Engineer: What is the target, and what are the two starting sequences?

Analyst: The target is a bacterial nucleotidyltransferase, or possibly one domain of it.

Target sequence: MSRAGTKYIEVHMALDLSGLEKAVKSFEEAVDYSNNLPENIAADIVRDSVIQRFEYTYELGWKLLQRWIKLNIGPEEAEPRTKKDLFRLAAKKNLIDDPSPWFEFSEARNQVARTYNEKNAKYVYDVAIKFLPAVKVLLKELEQNND

Starting minibinder, the first template: MTAAEYLRELLVEMRATRGKTLRNYDELADLEDDGSEESRRRRAEALAYLERNDRIFLDLFRRAQEAARREEARR

Backbone model:
């Protein structure tokens, strides 16, 4: 198709969601392990694994959401003044259920990026647990609305 | 190895690969599928790295869980 230089199937306008699929799967497995390990020291290390996967999955998730808006609505709409405006638009487009939890996810991600340490690990872990079902909704909606 | 030792290895691996893992996820988010062979190759390489990395993490989790069960059974 693309080798021949002819018009490729319109599927090229679609997002490649395979990275987000892998990130969500890995994130869910880490959460499952964190819920099922009995050791206190083990819980701390597995918690760090969950936080790291929250970081990866959140970054990929909101970037693919932004790209979906660029491709399906327009580039100007994909560059909102704030991430809050991005998530409000995503909720209006039924890609996510509610923008308010996504404001909290964004804050937790920023804390990991700037000051990742044991002091905030419990807070970020608790937010990450809420993030898992939310990002599964986003993935499902992106899949269903992908050309 | 003990469950704790497997989990320590997991932590070391997470820290060692964090930067490259983030770069590969960023590339997958930003890389346009323009139909070029280079675009497909770059995407495939990123996915391959992420899959290999995830397999290592899942294996370490699994081994730690198995070791923990054996350690509990000895008590």
């Amino acid at each position: 198709m693309s080798r021949a230089g002819t018009k490729y199937i319109e599927v090229h306008m679609a997002l490649d969601l395979s990275g987000l699929e892998k990130a969500v799967k890995s994130f869910e497995e880490a959460v499952d392990y964190s819920n099922n390990l009995p050791e206190n020291i083990a819980a701390d290390i597995v918690r760090d694994s969950v936080i790291q996967r929250f970081e990866y999955t959140y970054e990929l998730g909101w970037k693919l959401l932004q790209r979906w808006i660029k491709l399906n609505i327009g580039p100007e709409e994909a560059e909102p003044r704030t991430k809050k405006d991005l998530f409000r638009l995503a909720a209006k487009k039924n890609l996510i259920d509610d923008p308010s939890p996504w404001f909290e996810f964004s804050e937790a991600r920023n804390q990991v990026a700037r000051t990742y340490n044991e002091k905030n690990a419990k807070y970020v872990y608790d937010v990450a647990i809420k993030f898992l079902p939310a990002v599964k909704v986003l993935l499902k909606e992106l899949e269903q609305n992908n050309d | 190895m003990t469950a704790a030792e497997y989990l320590r290895e997991l932590l070391v691996e997470m820290r060692a690969t964090r930067g490259k893992t983030l770069r590969n996820y960023d590339e997958l988010a930003d890389l346009e599928d323009d139909g070029s062979e280079e675009s497909r190759r770059r995407r495939a390489e990123a996915l391959a790295y992420l899959e290999r990395n995830d397999r290592i993490f899942l294996d370490l989790f699994r081994r730690a869980q198995e070791a923990a069960r054996r350690e509990e059974a000895r008590r």

Structures and binding outcomes alike are computed here, and however plausible they look, none has been measured.

Engineer: The first mutant carries R to H at position 18, in the binder's helix 1, and F to R at position 61, in helix 2. How does it fare?

Analyst: It is predicted to impair binding badly, so the template stays. There, R18 forms a salt bridge with the target's E55, and F61 packs against Y33 and V46. The mutant has no reliable modelled pose, so its new contacts can't be read. A likely factor is charge: H is mostly neutral beside E55, while R brings charge to a largely nonpolar spot.

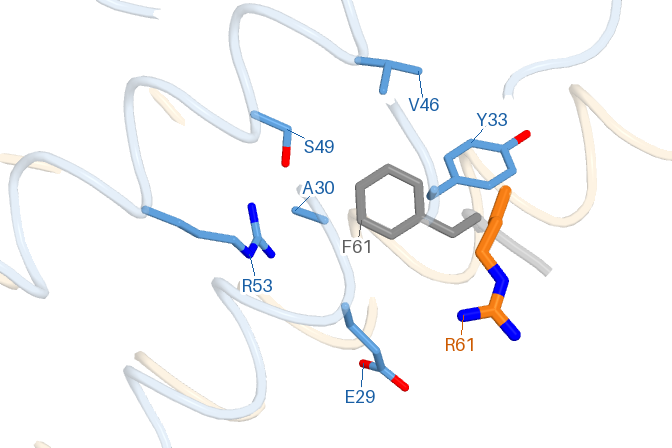
Close-up of F to R at binder position 61, with target residues E29, A30, Y33, V46, S49 and R53; the old side chain is gray, the new one orange and the target blue. Here and below, any dashes link polar atoms that lie close in one sampled model; some don't hold up in repeat predictions, and the text doesn't count them.

Engineer: Next, L to F at position 7 and T to I at position 21, both in helix 1. What changes?

Analyst: The modelled interface deteriorates sharply, and the template is kept. L7 rests on the target's A42 and T21 on its Y56, but the mutant's placement is too uncertain to show what replaces them. Both new side chains are bulkier, so crowding is possible, though the contacts can't confirm it.

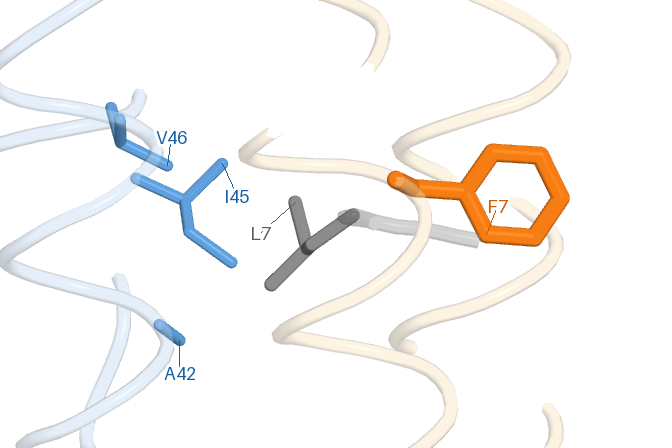
Close-up of L to F at binder position 7, laid onto the earlier design's pose, with target residues A42, I45 and V46.

Engineer: What about A to P at position 29 in helix 1, with R to Q at 43 and L to I at 47 in helix 2?

Analyst: This mutant comes out far behind in the prediction and is dropped. In the template, A29 touches the target's K63, R43 pairs with the acidic D16, and L47 packs on S18 and K22. No dependable pose emerges for the mutant. P tends to disrupt helices and Q cannot replace R43's charge; either could contribute, and the mutations aren't separated.

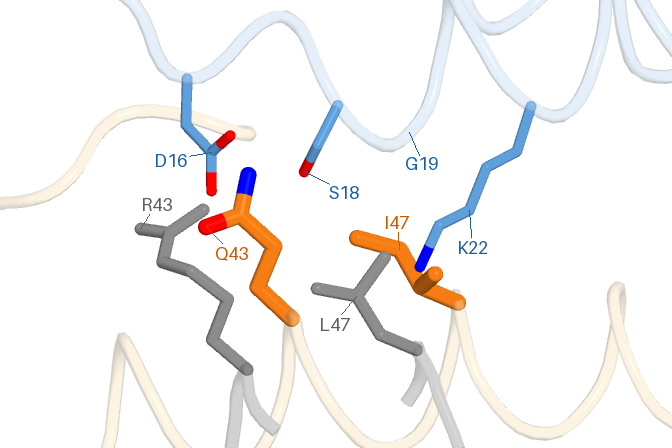
Close-up of L to I at binder position 47 and R to Q at 43, with target residues D16, S18, G19 and K22.

Engineer: Now E to D at position 32, in the loop, and Q to F at position 65, in helix 2?

Analyst: The predicted effect is positive, and both mutations enter the template. Q65 packs only on the target's Y33; F65 reaches Y33, L37, P38, I41 and V46. D32 gives up E32's salt bridge with K70 and only grazes R67. The gain probably comes from the large aromatic side chain suiting this nonpolar patch, although the pair is not tested separately.

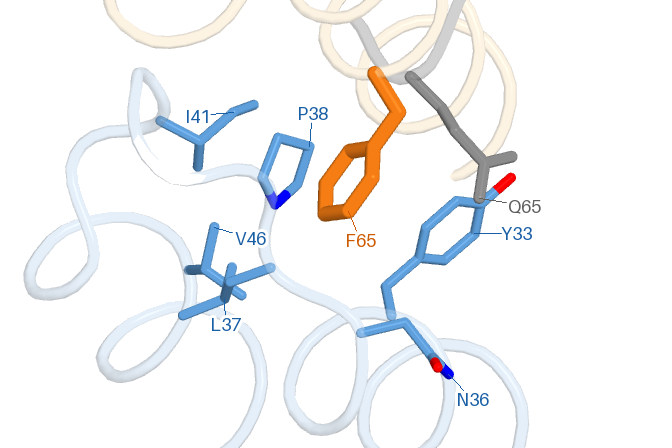
Close-up of Q to F at binder position 65, with target residues Y33, N36, L37, P38, I41 and V46.

Engineer: Does the template tolerate R to A at position 18, Y to R at 25 and L to D at 31?

Analyst: No, binding is predicted to be much weaker, and the template is unchanged. R18 bridges to the target's E55, Y25 packs on A23, Y56 and L60, and L31's backbone H-bonds to R67. The mutant's pose is unreliable. A18 cannot keep the charge pairing, and R25 puts a charge where an aromatic ring had nonpolar neighbors, so both are plausible causes.

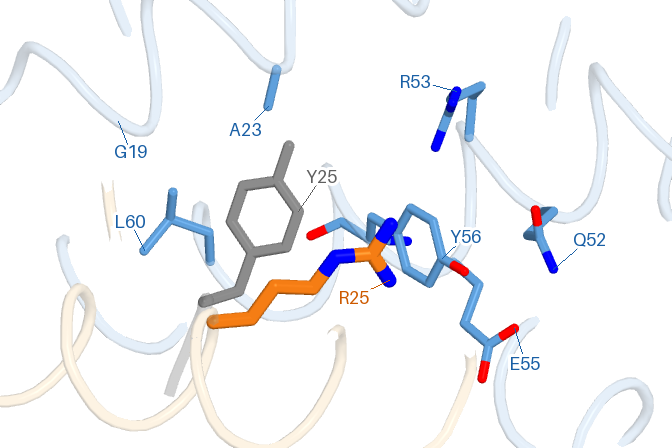
Close-up of Y to R at binder position 25, laid onto the earlier design's pose, with target residues G19, A23, Q52, R53, E55, Y56 and L60.

Engineer: How about Y to F at position 25 with F to A at position 65?

Analyst: The predicted effect is strongly negative, and neither mutation is kept. F25 still packs on the target's A23, Y56 and L60, as Y25 does. A65, however, touches only L37, losing Y33, P38, I41 and V46. The smaller side chain probably leaves that patch poorly filled, but the result belongs to the pair.

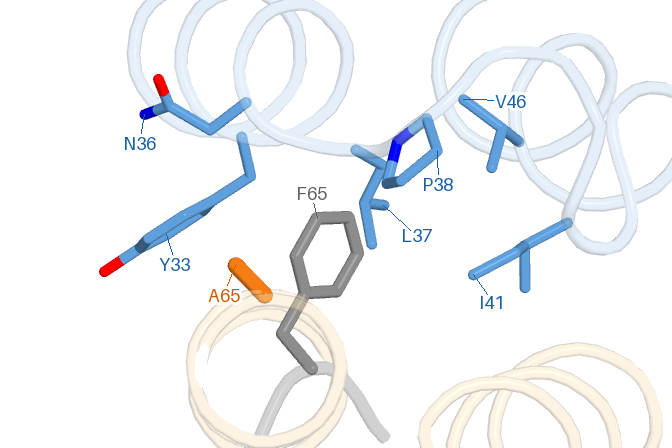
Close-up of F to A at binder position 65, with target residues Y33, N36, L37, P38, I41 and V46.

Engineer: And Y to F at 25 combined with L to A at 47?

Analyst: This mutant falls far behind the template in the prediction, so it goes no further. Y25 covers the target's A23, Y56 and L60, while L47 lies against S18 and K22. With no trustworthy pose for the mutant, the new contacts are unknown. A47 is much smaller than L47, which may cost packing, but Y25's hydroxyl is also gone.

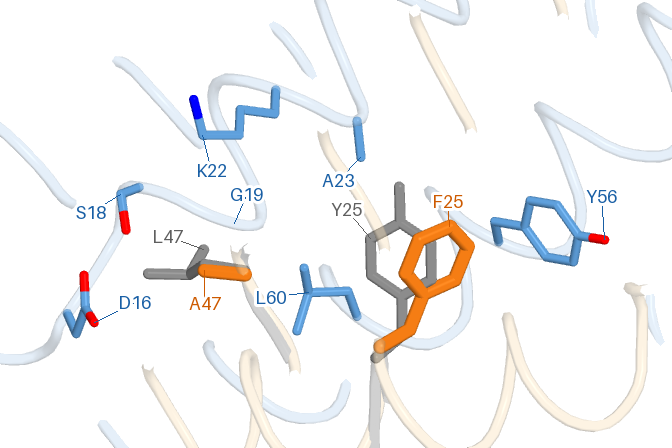
Close-up of Y to F at binder position 25 and L to A at 47, laid onto the earlier design's pose, with target residues D16, S18, G19, K22, A23, Y56 and L60.

Engineer: Still in helix 1, what do D to S at position 26 and L to A at position 28 do?

Analyst: They are predicted to impair binding severely, and the template holds. D26 forms a salt bridge with the target's K63; L28 makes only slight contact with G19 and L60. The mutant can't be placed with confidence. S26 lacks the negative charge to pair with K63, a likely part of the loss.

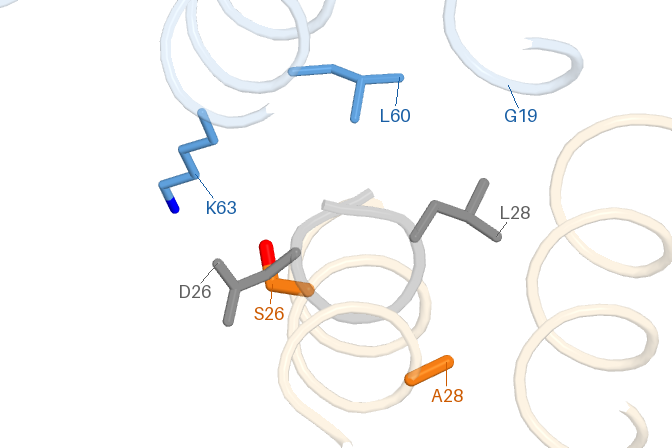
Close-up of D to S at binder position 26 and L to A at 28, laid onto the earlier design's pose, with target residues G19, L60 and K63.

Engineer: Then M to Q at position 14 in helix 1, with F to M at 61 and E to R at 72 in helix 2?

Analyst: The modelled interface improves, and all three mutations join the template. Q14 H-bonds to the target's S49 and R53, where M14 mostly packed on D48, S49 and Q52. M61 keeps Y33 and V46 but leaves A30 and S49. R72 packs on N40, whereas E72 sat near the like-charged E39. Polar Q and positive R plausibly suit these surroundings better; their shares are unknown.

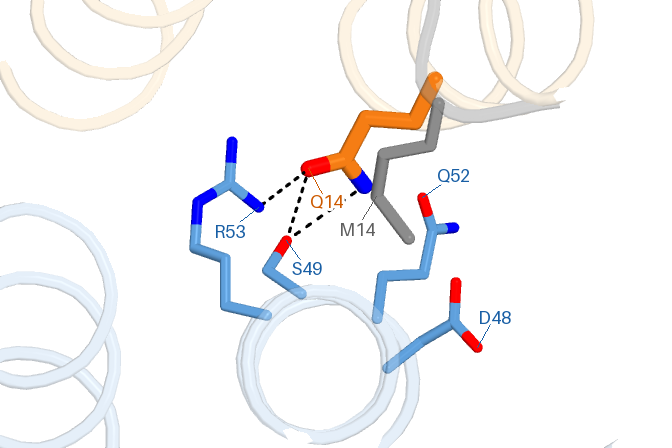
Close-up of M to Q at binder position 14, with target residues D48, S49, Q52 and R53.

Engineer: From that template, what of L to A at position 22 and R to I at position 72?

Analyst: Binding is predicted to be essentially unchanged, so the template is retained. A22 just grazes the target's Y56, where L22 packs on E55 and Y56. I72 packs on E39 and N40, while R72 touches N40 alone. Smaller losses and gains may offset each other, but the contacts don't settle it.

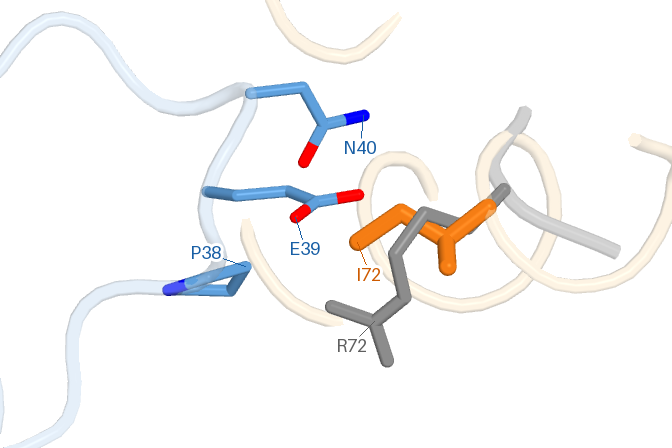
Close-up of R to I at binder position 72, with target residues P38, E39 and N40.

Engineer: What happens with L to S at position 10 and A to Y at position 68?

Analyst: The mutant comes out far behind, and the template remains. L10 only brushes the target's S49, and S10 has no lasting contact. Y68 still packs on P38 and I41 but loses A68's backbone H-bond to N40, and nearby F65 loses I41. The bulk of Y may disturb this tight end of helix 2.

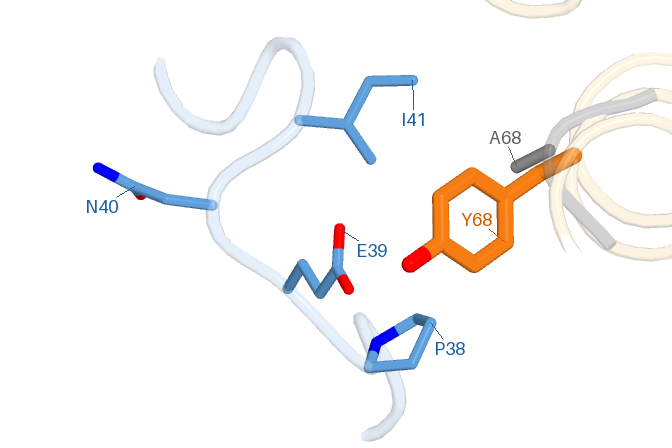
Close-up of A to Y at binder position 68, with target residues P38, E39, N40 and I41.

Engineer: Try Q to V at position 14, Y to F at 25 and E to N at 51?

Analyst: A large loss of binding is predicted, and none of these is adopted. V14 gives up Q14's H-bonds to the target's S49 and R53, as expected for a nonpolar side chain. F25 keeps Y56 and L60 but not A23. N51 packs on K22, which E51 barely reached, evidently without rescuing the mutant.

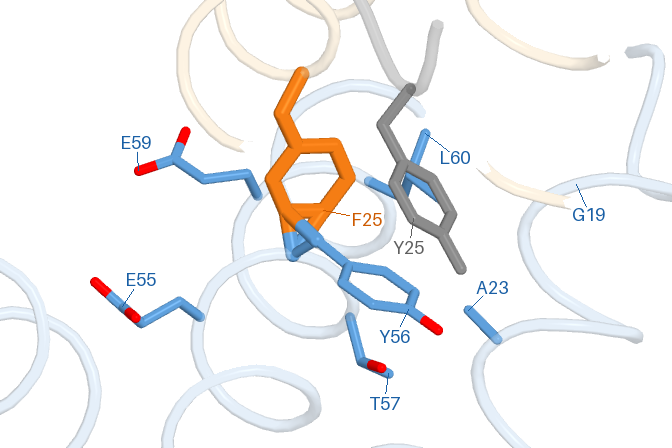
Close-up of Y to F at binder position 25, with target residues G19, A23, E55, Y56, T57, E59 and L60.

Engineer: In helix 2, how do M to Y at position 61 and A to P at 68 compare?

Analyst: Much worse than the template, according to the prediction, so it stands. Y61 packs on the target's Y33 and V46, just as M61 does. P68 loses both the packing on P38 and I41 and the backbone H-bond to N40. P is a poor fit within a helix, which may explain much of this, though Y61 isn't cleared.

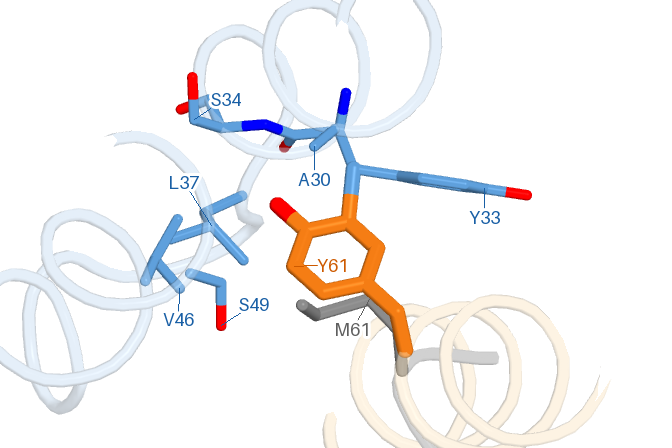
Close-up of M to Y at binder position 61, with target residues A30, Y33, S34, L37, V46 and S49.

Engineer: What about L to I at position 22 and R to I at position 62?

Analyst: The predicted effect is strongly negative, leaving the template as it was. L22 packs on the target's E55 and Y56, and R62 only skims Y33. The mutant's pose is not dependable, and these contacts don't explain so large a drop.

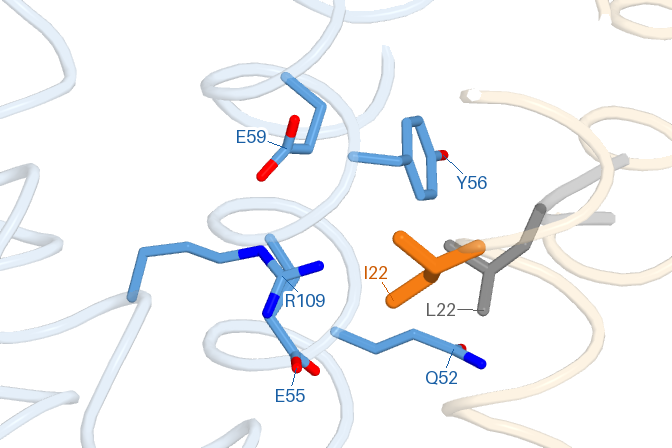
Close-up of L to I at binder position 22, with target residues Q52, E55, Y56, E59 and R109.

Engineer: And E to V at position 27 in helix 1, with L to E at position 47 in helix 2?

Analyst: This one comes out ahead in the prediction, and both mutations are carried forward. Position 27 has no lasting target contact before or after. L47 packs on the target's K22; E47 instead H-bonds to S18, despite sitting near the like-charged D16. A polar side chain may suit this polar patch, but V27's contribution can't be excluded.

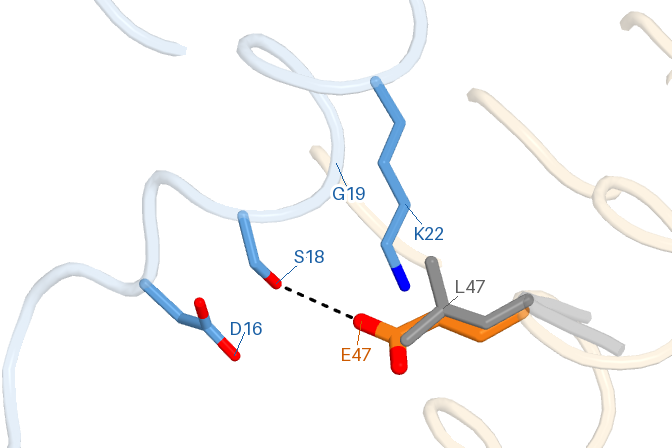
Close-up of L to E at binder position 47, with target residues D16, S18, G19 and K22.

Engineer: Now L to A at position 7, A to I at 29 and L to I at 31?

Analyst: Binding is predicted to suffer greatly, and the template survives. A7 keeps the target's I45 but loses I41, consistent with its smaller size. I29 adds L60 to K63, yet D26's salt bridge with K63 disappears. I31 still packs on Q66 and R67 but loses one backbone H-bond, to K70.

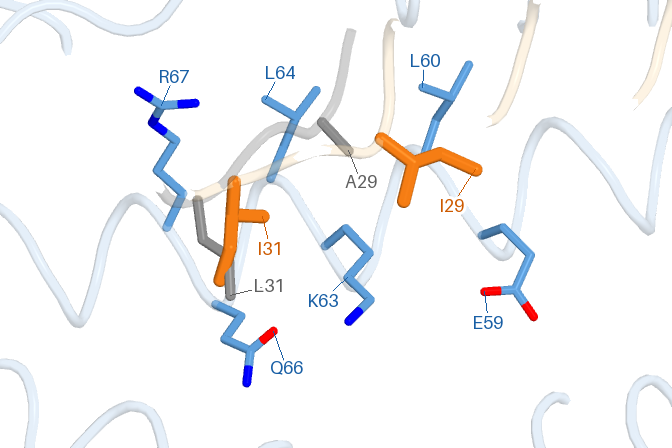
Close-up of L to I at binder position 31 and A to I at 29, with target residues E59, L60, K63, L64, Q66 and R67.

Engineer: What do L to P at position 11, R to M at 18 and D to Q at 54 give?

Analyst: The modelled interface deteriorates heavily, and all three are rejected. L11 barely meets the target's I45 and D48, R18 bridges to E55, and D54 H-bonds to S26. No firm pose is available for the mutant. M18 loses the charge that pairs with E55, and P11 may disturb helix 1; their effects aren't separated.

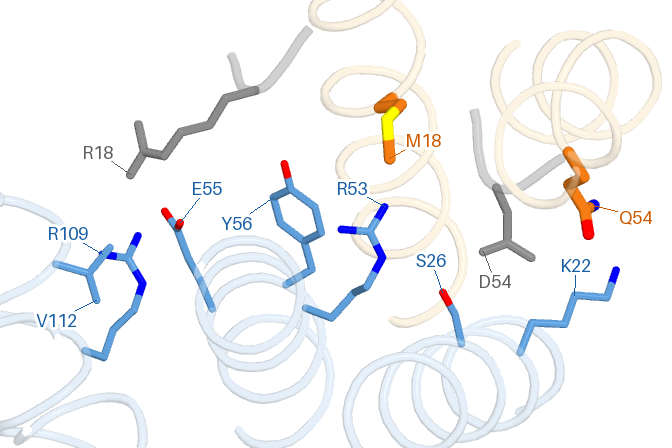
Close-up of D to Q at binder position 54 and R to M at 18, laid onto the earlier design's pose, with target residues K22, S26, R53, E55, Y56, R109 and V112.

Engineer: Which design finishes as the overall best?

Analyst: The template carrying M14Q, E27V, E32D, L47E, F61M, Q65F and E72R, predicted to bind far better than the start.

Final design: MTAAEYLRELLVEQRATRGKTLRNYDVLADLDDDGSEESRRRRAEAEAYLERNDRIFLDLMRRAFEAARRERARR

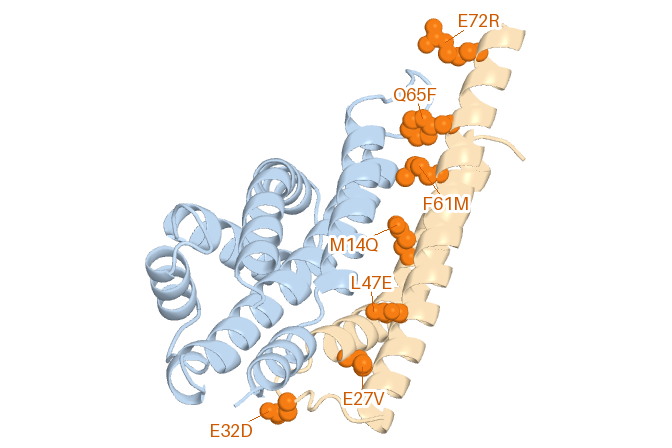
The whole final complex, with the target in pale blue, the binder in pale orange and the side chains that differ from the start as orange spheres.

Engineer: So what does this target want from a binder?

Analyst: The predictions favor a large aromatic at position 65, filling the patch formed by the target's Y33, L37, P38, I41 and V46. Next to it, small A68 looks worth keeping, as both Y and P appear in losing mutants. Position 61 favors nonpolar M, though its gain is shared with other mutations.

Charge matters along the rest of the interface. R18 faces E55, and every replacement tried there belongs to a losing mutant. R43 opposite D16 and D26 opposite K63 also merit keeping. Polar Q14 suits S49 and R53, while E47 can reach S18. Y25 is the safer choice against A23, Y56 and L60, although F was never tested alone.

Position 72 seems tolerant, since R and I perform alike in the mutants tried. The predictions advise against P within the helices, a charge at position 25 and lost charge pairs. Because most mutations came together, these remain preferences to test, not rules.